# Nanobody variants against a Geodermatophilaceae protein

The target is the mycothiol-dependent maleylpyruvate isomerase metal-binding domain-containing protein from Geodermatophilaceae.

Target sequence, possibly a single domain: MSASFPSLHELERTALAELLADLGPDAPTCCAGWTTAHLAAHLAVRDRRPDALPGYGLELLPGGEKLAWWSHRLEERMRTSTPYAEVVDQVLSGPPSWSPMALPAAAKAFNVSEFVVHHEDVRRAQPGWEPRELTREDQDALWASLGLYARRAAGKRGLVLRRSDVPDAEQRFGAGGRTVTGEPLELLLWVAGRREVARVDLA

Starting nanobody, numbered sequentially along the chain: QLQLVESGGGLVQAGGSMRLSCAASGSIRPFKFGWHRQAPGKQRELVAAINAVGTKYDDSVKGRFTISRDNTKNTVYLQMNSLKVEDTAVYYCARLRSGYSPKNDYWGQGTQVTVSS

Structure prediction before any mutation:
Amino acid sequence: MSASFPSLHELERTALAELLADLGPDAPTCCAGWTTAHLAAHLAVRDRRPDALPGYGLELLPGGEKLAWWSHRLEERMRTSTPYAEVVDQVLSGPPSWSPMALPAAAKAFNVSEFVVHHEDVRRAQPGWEPRELTREDQDALWASLGLYARRAAGKRGLVLRRSDVPDAEQRFGAGGRTVTGEPLELLLWVAGRREVARVDLA
Amino acid sequence: QLQLVESGGGLVQAGGSMRLSCAASGSIRPFKFGWHRQAPGKQRELVAAINAVGTKYDDSVKGRFTISRDNTKNTVYLQMNSLKVEDTAVYYCARLRSGYSPKNDYWGQGTQVTVSS
Repeated sequence: MSASFPSLHELERTALAELLADLGPDAPTCCAGWTTAHLAAHLAVRDRRPDALPGYGLELLPGGEKLAWWSHRLEERMRTSTPYAEVVDQVLSGPPSWSPMALPAAAKAFNVSEFVVHHEDVRRAQPGWEPRELTREDQDALWASLGLYARRAAGKRGLVLRRSDVPDAEQRFGAGGRTVTGEPLELLLWVAGRREVARVDLA
Repeated sequence: QLQLVESGGGLVQAGGSMRLSCAASGSIRPFKFGWHRQAPGKQRELVAAINAVGTKYDDSVKGRFTISRDNTKNTVYLQMNSLKVEDTAVYYCARLRSGYSPKNDYWGQGTQVTVSS
């Protein structure tokens, strides 16, 4: 197989899998009620069970509770019936070629933010965690990926995201609303609902 | 309890080649590994590292050293070519922690590599 530069998604997936392996199944995460075992199972199911995907995106529609229930059932089955080391290996391996999550468009639209956010969900739950530095190129990629999350977070009131690592760079959603300032990684965490651990300034 | 055992060191003439092996007592696939070296009177320095997506090398060994691994044998290798006297050191295999502090790296006992002129 010819060598190429790994994408940010591939780097974050590998780093998260390494961290999950290092910590074992019983470490905390920033996801309420989830240990590393829960999060690992979630990621493995997301890659390998297309029937789980509607429960992740459609839970607010009529009948969506049943879809979410099914997704949670698949995750619990994975967690309780598959050895943790094997679950982590499935996370590291990524989706099989037949999975919708293996499509390049899905990787760009969903996997970068999923793995970046969940990597921080594990990191920031550990005692003594410290901010990590990302390259300008990686921060630019995260900056470009904020749109869907930011529109959801903006709601009717609107939202202005200002990146602190580039002068005068901002994105506006709706009528303007609240201004949130930080590095693109931190902005992503904030719009993804990780507001207690995101390192941003509010105005 | 992970154990790492290095082998393959010894005496070699400058310009020669040598391959170091690091046998792990358990699975290596999801983890990051590195070869470090410590010359007399110097601090231990990372020489090469490998994980699932790639490798990294110190500038002093780029093009001469190659890190690799065999997941079925749970073994990490360091192929050293075009050896120089300044490569003389004790070489250590380590499983490196990633993602946060503090440090809980696992280290082997080391293997001596001596390059004679």

All structures, and the effects judged from their interfaces, are computational predictions rather than measurements.

## CDR1 and CDR3 against the target helices

The first variant, G99T with S101D, is predicted to destabilize the complex. Neither original CDR3 residue touches the target steadily, and the variant cannot be placed reliably, so contacts offer no explanation. The starting nanobody remains the parent sequence.

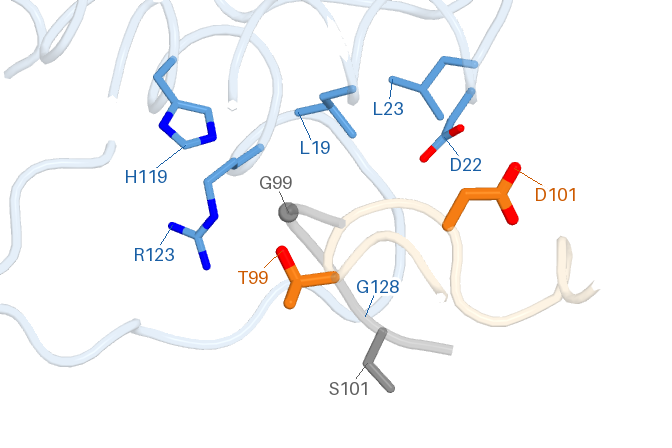
S101D and G99T laid onto the parent's pose near target Leu19, Asp22 and Arg123, with old side chains gray, new ones orange and target residues blue. The close-ups each come from a single predicted structure, whose polar contacts are dashed; the description keeps to bonds found in a majority of the models.

P30Y with R97H is also predicted to destabilize the complex. In the parent sequence, Pro30 rests on target Ala21 and Arg97 grazes target Asp22. The variant has no dependable pose. Tyrosine may be too bulky for position 30, but either substitution could be responsible.

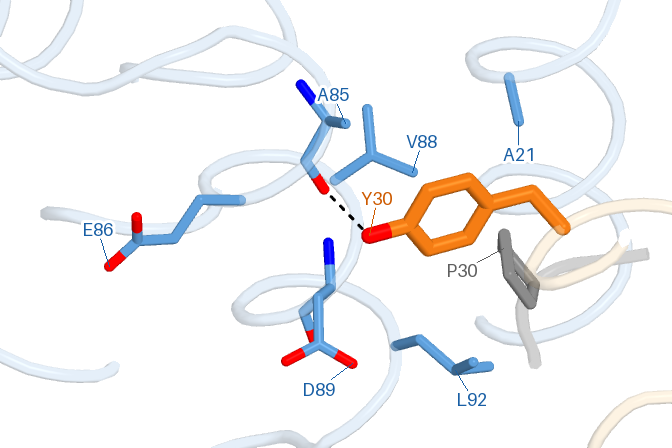
P30Y near target Ala21, Val88, Asp89 and Leu92.

F31Y with Y100L leaves predicted stability essentially unchanged. Binder Tyr31 lies against target Ala21 as phenylalanine does, while position 100 moves from target Leu19 to Arg123 and Trp129. Binder Arg95 loses its salt bridge to target Asp22, so gains and losses may cancel. The parent sequence is kept.

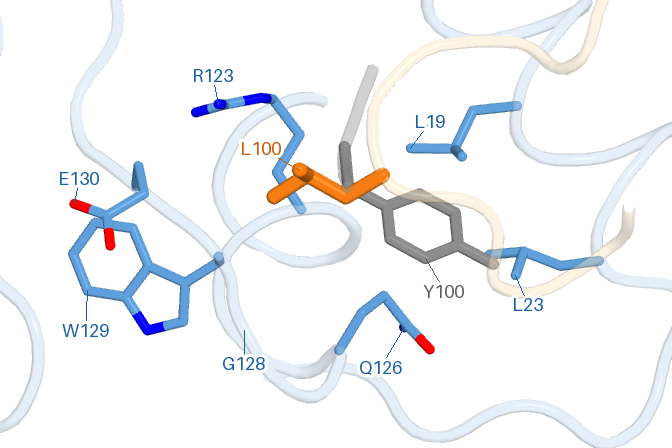
Y100L with target Leu19, Arg123 and Trp129.

R29Y with P30A is predicted to stabilize the complex and becomes the parent sequence. Binder Tyr29 gives up arginine's salt bridge to target Asp89, but still packs against Asp89 and Leu92 and hydrogen-bonds to Ser93. Binder Ala30 only brushes the target surface around Ala21, where proline sat more closely.

Elsewhere, binder Asn51, Val53 and Ser98 gain packing against target Glu18, Leu11 and Asp22, respectively, while binder Arg95 loses its salt bridge. An aromatic ring with a small neighbor may let the loops settle more closely, though neither substitution is tested alone.

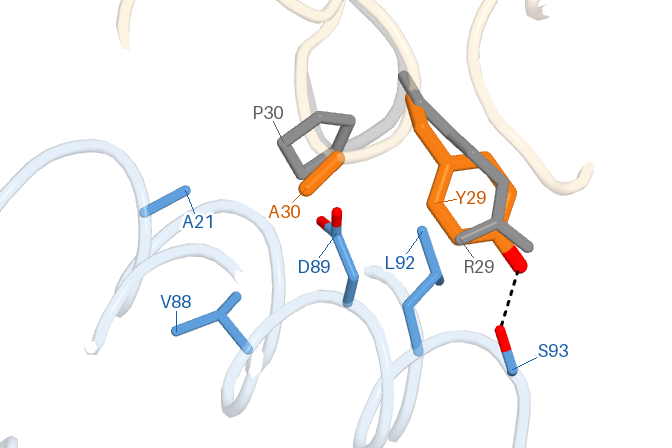
R29Y and P30A beside target Ala21, Asp89, Leu92 and Ser93.

Combining S98A and K103N is predicted to stabilize the complex further, and both are carried forward. Binder Ala98 keeps serine's packing against target Leu19 and Asp22 and adds Glu18. Its hydrogen bond to Asp22 runs through the backbone, so it needs no hydroxyl.

Binder Lys103 only skims target Asp22 and Leu23, whereas Asn103 hydrogen-bonds to both the backbone and side chain of Asp22. Binder Ser101 also trades packing for a hydrogen bond to that aspartate. Short, well-placed polar groups may suit this site better than a long, flexible positive charge.

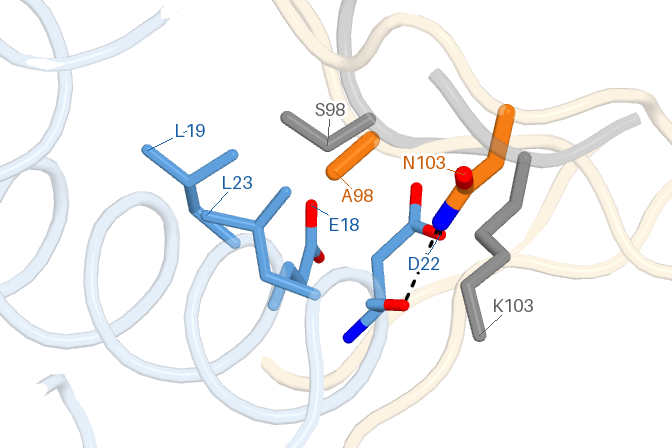
S98A and K103N with target Glu18, Leu19, Asp22 and Leu23.

## CDR1 around target Ala21, Asp89 and Leu92

S27H with F31L is predicted to destabilize the complex strongly. In the parent sequence, Ser27 lightly touches target Asp89 and Phe31 covers target Ala21. No reliable pose emerges for the variant. Branched leucine may cover the alanine methyl less well than a flat ring does.

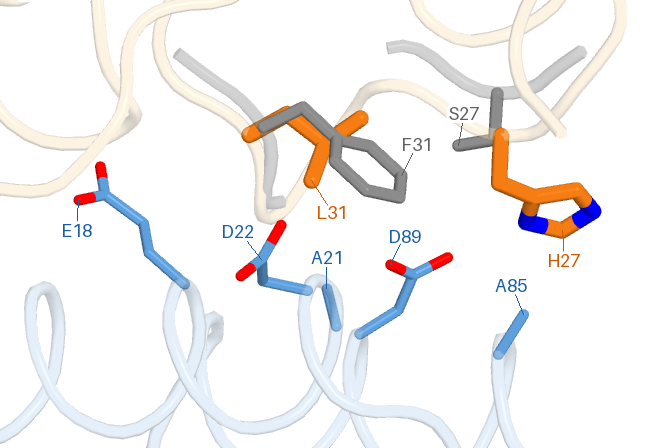
F31L and S27H near target Ala21, Ala85 and Asp89.

For Y29I with R97S, the prediction is a large destabilization. Binder Ile29 retains contact with target Leu92 but loses tyrosine's packing against Asp89 and hydrogen bond to Ser93. Binder Ser97, like arginine, hardly reaches target Asp22. Binder Tyr100 gains contact with target Leu19, and binder Ala98 loses its packing against target Glu18. The losses at position 29 suggest that hydrophobicity alone cannot replace tyrosine's reach.

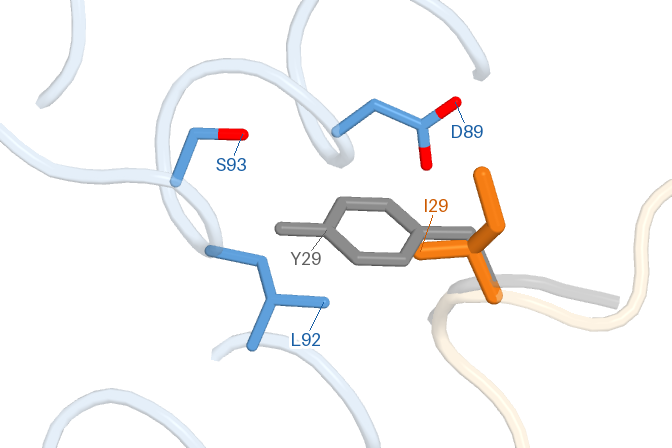
Y29I against target Asp89, Leu92 and Ser93.

A variant carrying S27H, F31L and V53L is predicted to destabilize the complex sharply. The parent's Val53, in CDR2, sits against target Pro6, Leu11 and Thr14. Leucine there does not rescue the S27H and F31L pair, and the uncertain pose hides its own effect.

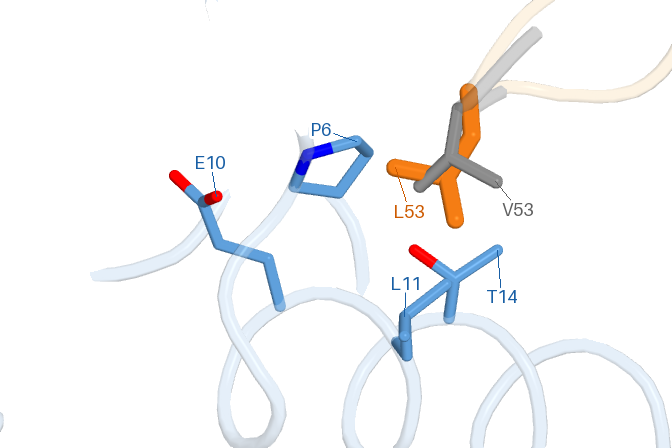
V53L near target Pro6, Glu10, Leu11 and Thr14.

Y29S with F31L likewise brings a large predicted destabilization, with no trustworthy pose. It removes the binder rings that cover target Asp89, Leu92 and Ala21, plausibly leaving CDR1 too little surface to bury.

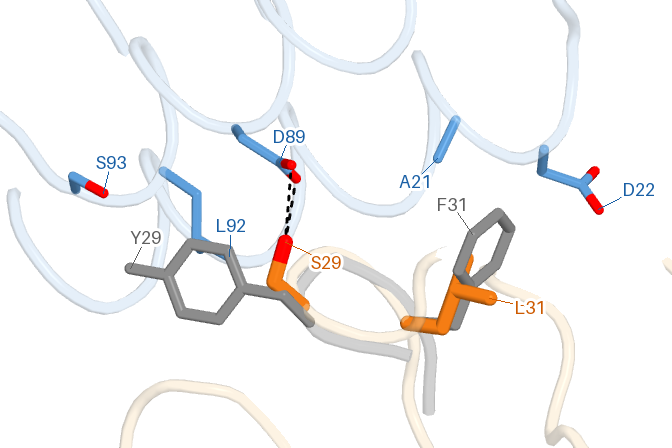
Y29S and F31L with target Ala21, Asp89, Leu92 and Ser93.

Y29H with A30R is predicted to destabilize the complex greatly. Binder His29 packs against and hydrogen-bonds to target Asp89, but lacks tyrosine's contacts with Leu92 and Ser93. Unlike the glancing alanine, binder Arg30 lies against target Ala21 and Ala85 and forms a salt bridge with Asp89. Exposed charge pairs compete with water, so this one may not repay the lost hydrophobic packing.

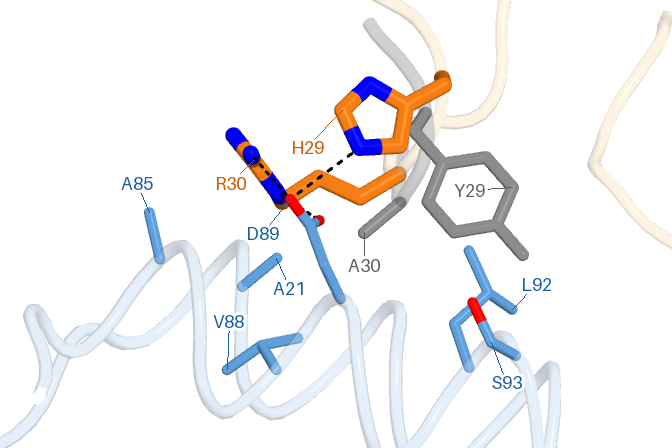
A30R and Y29H among target Ala21, Ala85, Asp89 and Leu92.

## The loops along target Leu11 to Leu23

Together, N51H, Y100Q and P102R are predicted to destabilize the complex severely. In the parent sequence, Asn51 hydrogen-bonds to target Glu18, Tyr100 leans on target Arg123, and Pro102 meets target Leu23. The variant cannot be positioned with confidence, perhaps because a polar contact, a ring and a loop-stiffening proline all change at once.

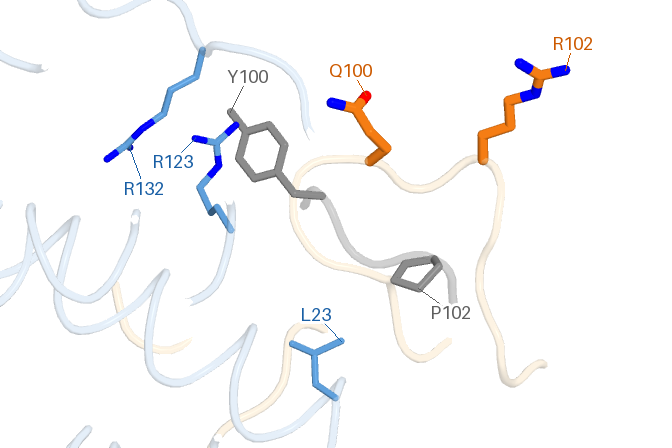
Y100Q and P102R laid onto the parent's pose beside target Leu23, Arg123 and Arg132.

The variant with F31L, N51D and N103G also shows a large predicted destabilization and no settled pose. Besides losing the ring over target Ala21, it alters the binder asparagines that hydrogen-bond to target Glu18 and Asp22. Aspartate could repel Glu18, and glycine has no side chain to offer Asp22.

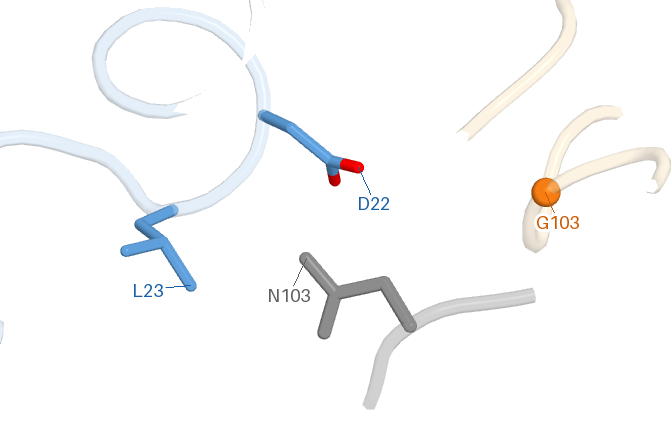
N103G laid onto the parent's pose next to target Asp22 and Leu23.

Y29M, Y100A and P102A are jointly predicted to destabilize the complex strongly. The original binder rings rest on target Asp89 and Leu92, on Arg123 and on Leu23, respectively. Reduced packing is a plausible cause, but the pose is too uncertain to confirm it.

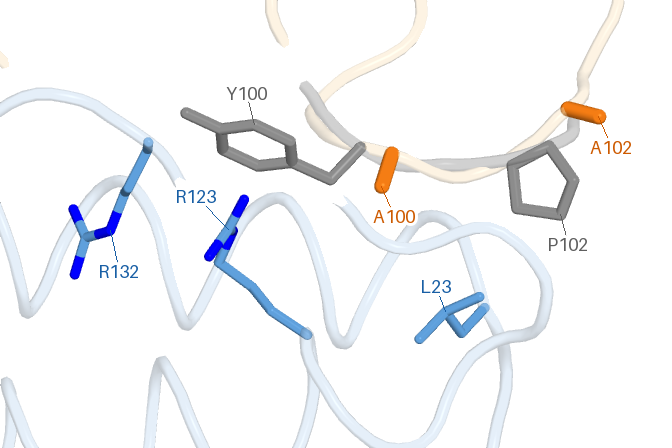
Y100A and P102A with target Leu23, Arg123 and Arg132.

F31Y with S101N is predicted to destabilize the complex by a wide margin. Binder Tyr31 preserves the contact with target Ala21. Binder Asn101, however, loses serine's hydrogen bond to target Asp22 and finds no steady partner, and binder Asn103 loses its bonds to Asp22 as well. Since F31Y also appears in the earlier neutral variant, S101N is the likelier cause, perhaps by crowding this network.

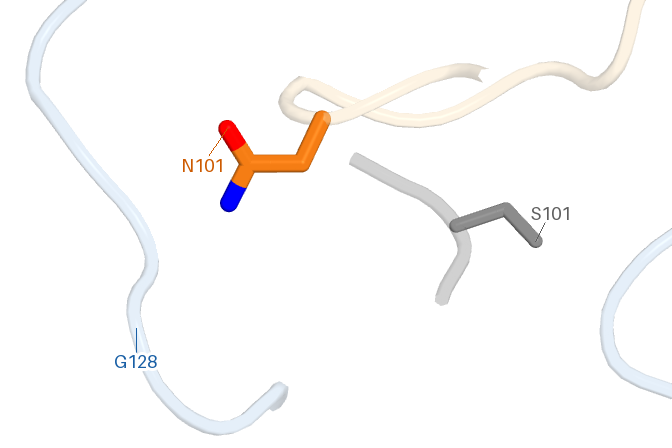
S101N near target Gly128, with the parent binder laid onto the variant's pose.

The combination of S27H, V53L and G99E is predicted to stabilize the complex and becomes the parent sequence. Where serine only grazes target Asp89, binder His27 hydrogen-bonds to it and packs against target Ala85. Binder Leu53 keeps valine's contacts with target Pro6, Leu11 and Thr14, and binder Glu99, like glycine, scarcely touches target Leu19.

Binder Lys32, Tyr100 and Ser101 gain packing against target Glu18, His119 and Asp22, respectively, while binder Tyr29 loses its hydrogen bond to target Ser93. No single substitution can take the credit. Still, S27H and V53L fare very differently alongside F31L, which suggests that Leu31 is the liability there, though Glu99 may also help here.

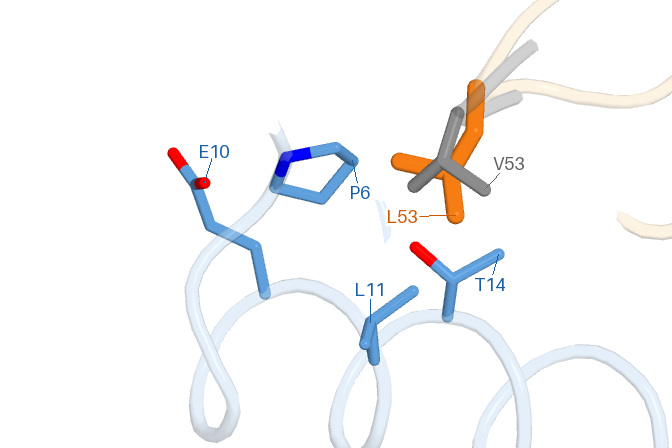
V53L beside target Pro6, Glu10, Leu11 and Thr14.

## The whole interface

The best design carries S27H, R29Y, P30A, V53L, S98A, G99E and K103N. Its interface is modelled with confidence, and its complex is predicted to be far more stable than the starting one.

Final sequence: QLQLVESGGGLVQAGGSMRLSCAASGHIYAFKFGWHRQAPGKQRELVAAINALGTKYDDSVKGRFTISRDNTKNTVYLQMNSLKVEDTAVYYCARLRAEYSPNNDYWGQGTQVTVSS

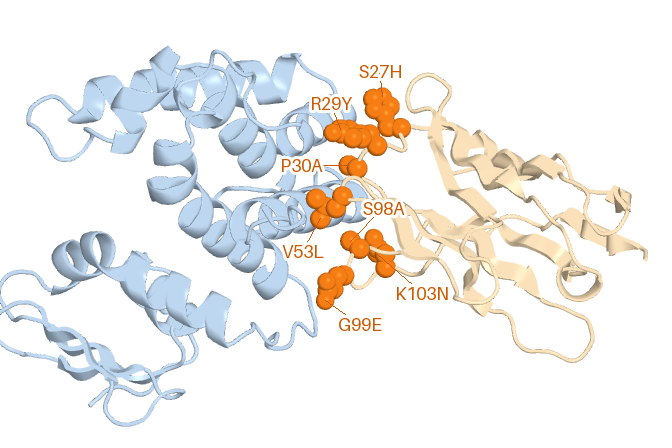
The final complex, with the target pale blue, the binder pale orange and side chains that differ from the start as orange spheres.

In CDR1, the predictions favor aromatic rings: tyrosine at position 29 over target Asp89 and Leu92, and phenylalanine, or possibly tyrosine, at 31 over target Ala21. The best design keeps position 30 small and reaches target Asp89 with His27. In CDR2, the predictions favor neutral Asn51 bonding to target Glu18, and an aliphatic residue at 53 against target Pro6, Leu11 and Thr14.

In CDR3, they favor compact residues around target Asp22, with hydrogen bonds from binder Ser101, Asn103 and the Ala98 backbone. Alongside these, binder Pro102 packs against target Leu23, and binder Tyr100 against target His119, Arg123 and Arg132.

The predictions disfavor variants that put leucine at 31, replace Tyr29, enlarge position 30, or disturb the hydrogen bonds from positions 51, 101 and 103, although each lesson rests on combined substitutions. Overall, they favor close packing and neutral hydrogen-bond donors over salt bridges to this target's acidic residues.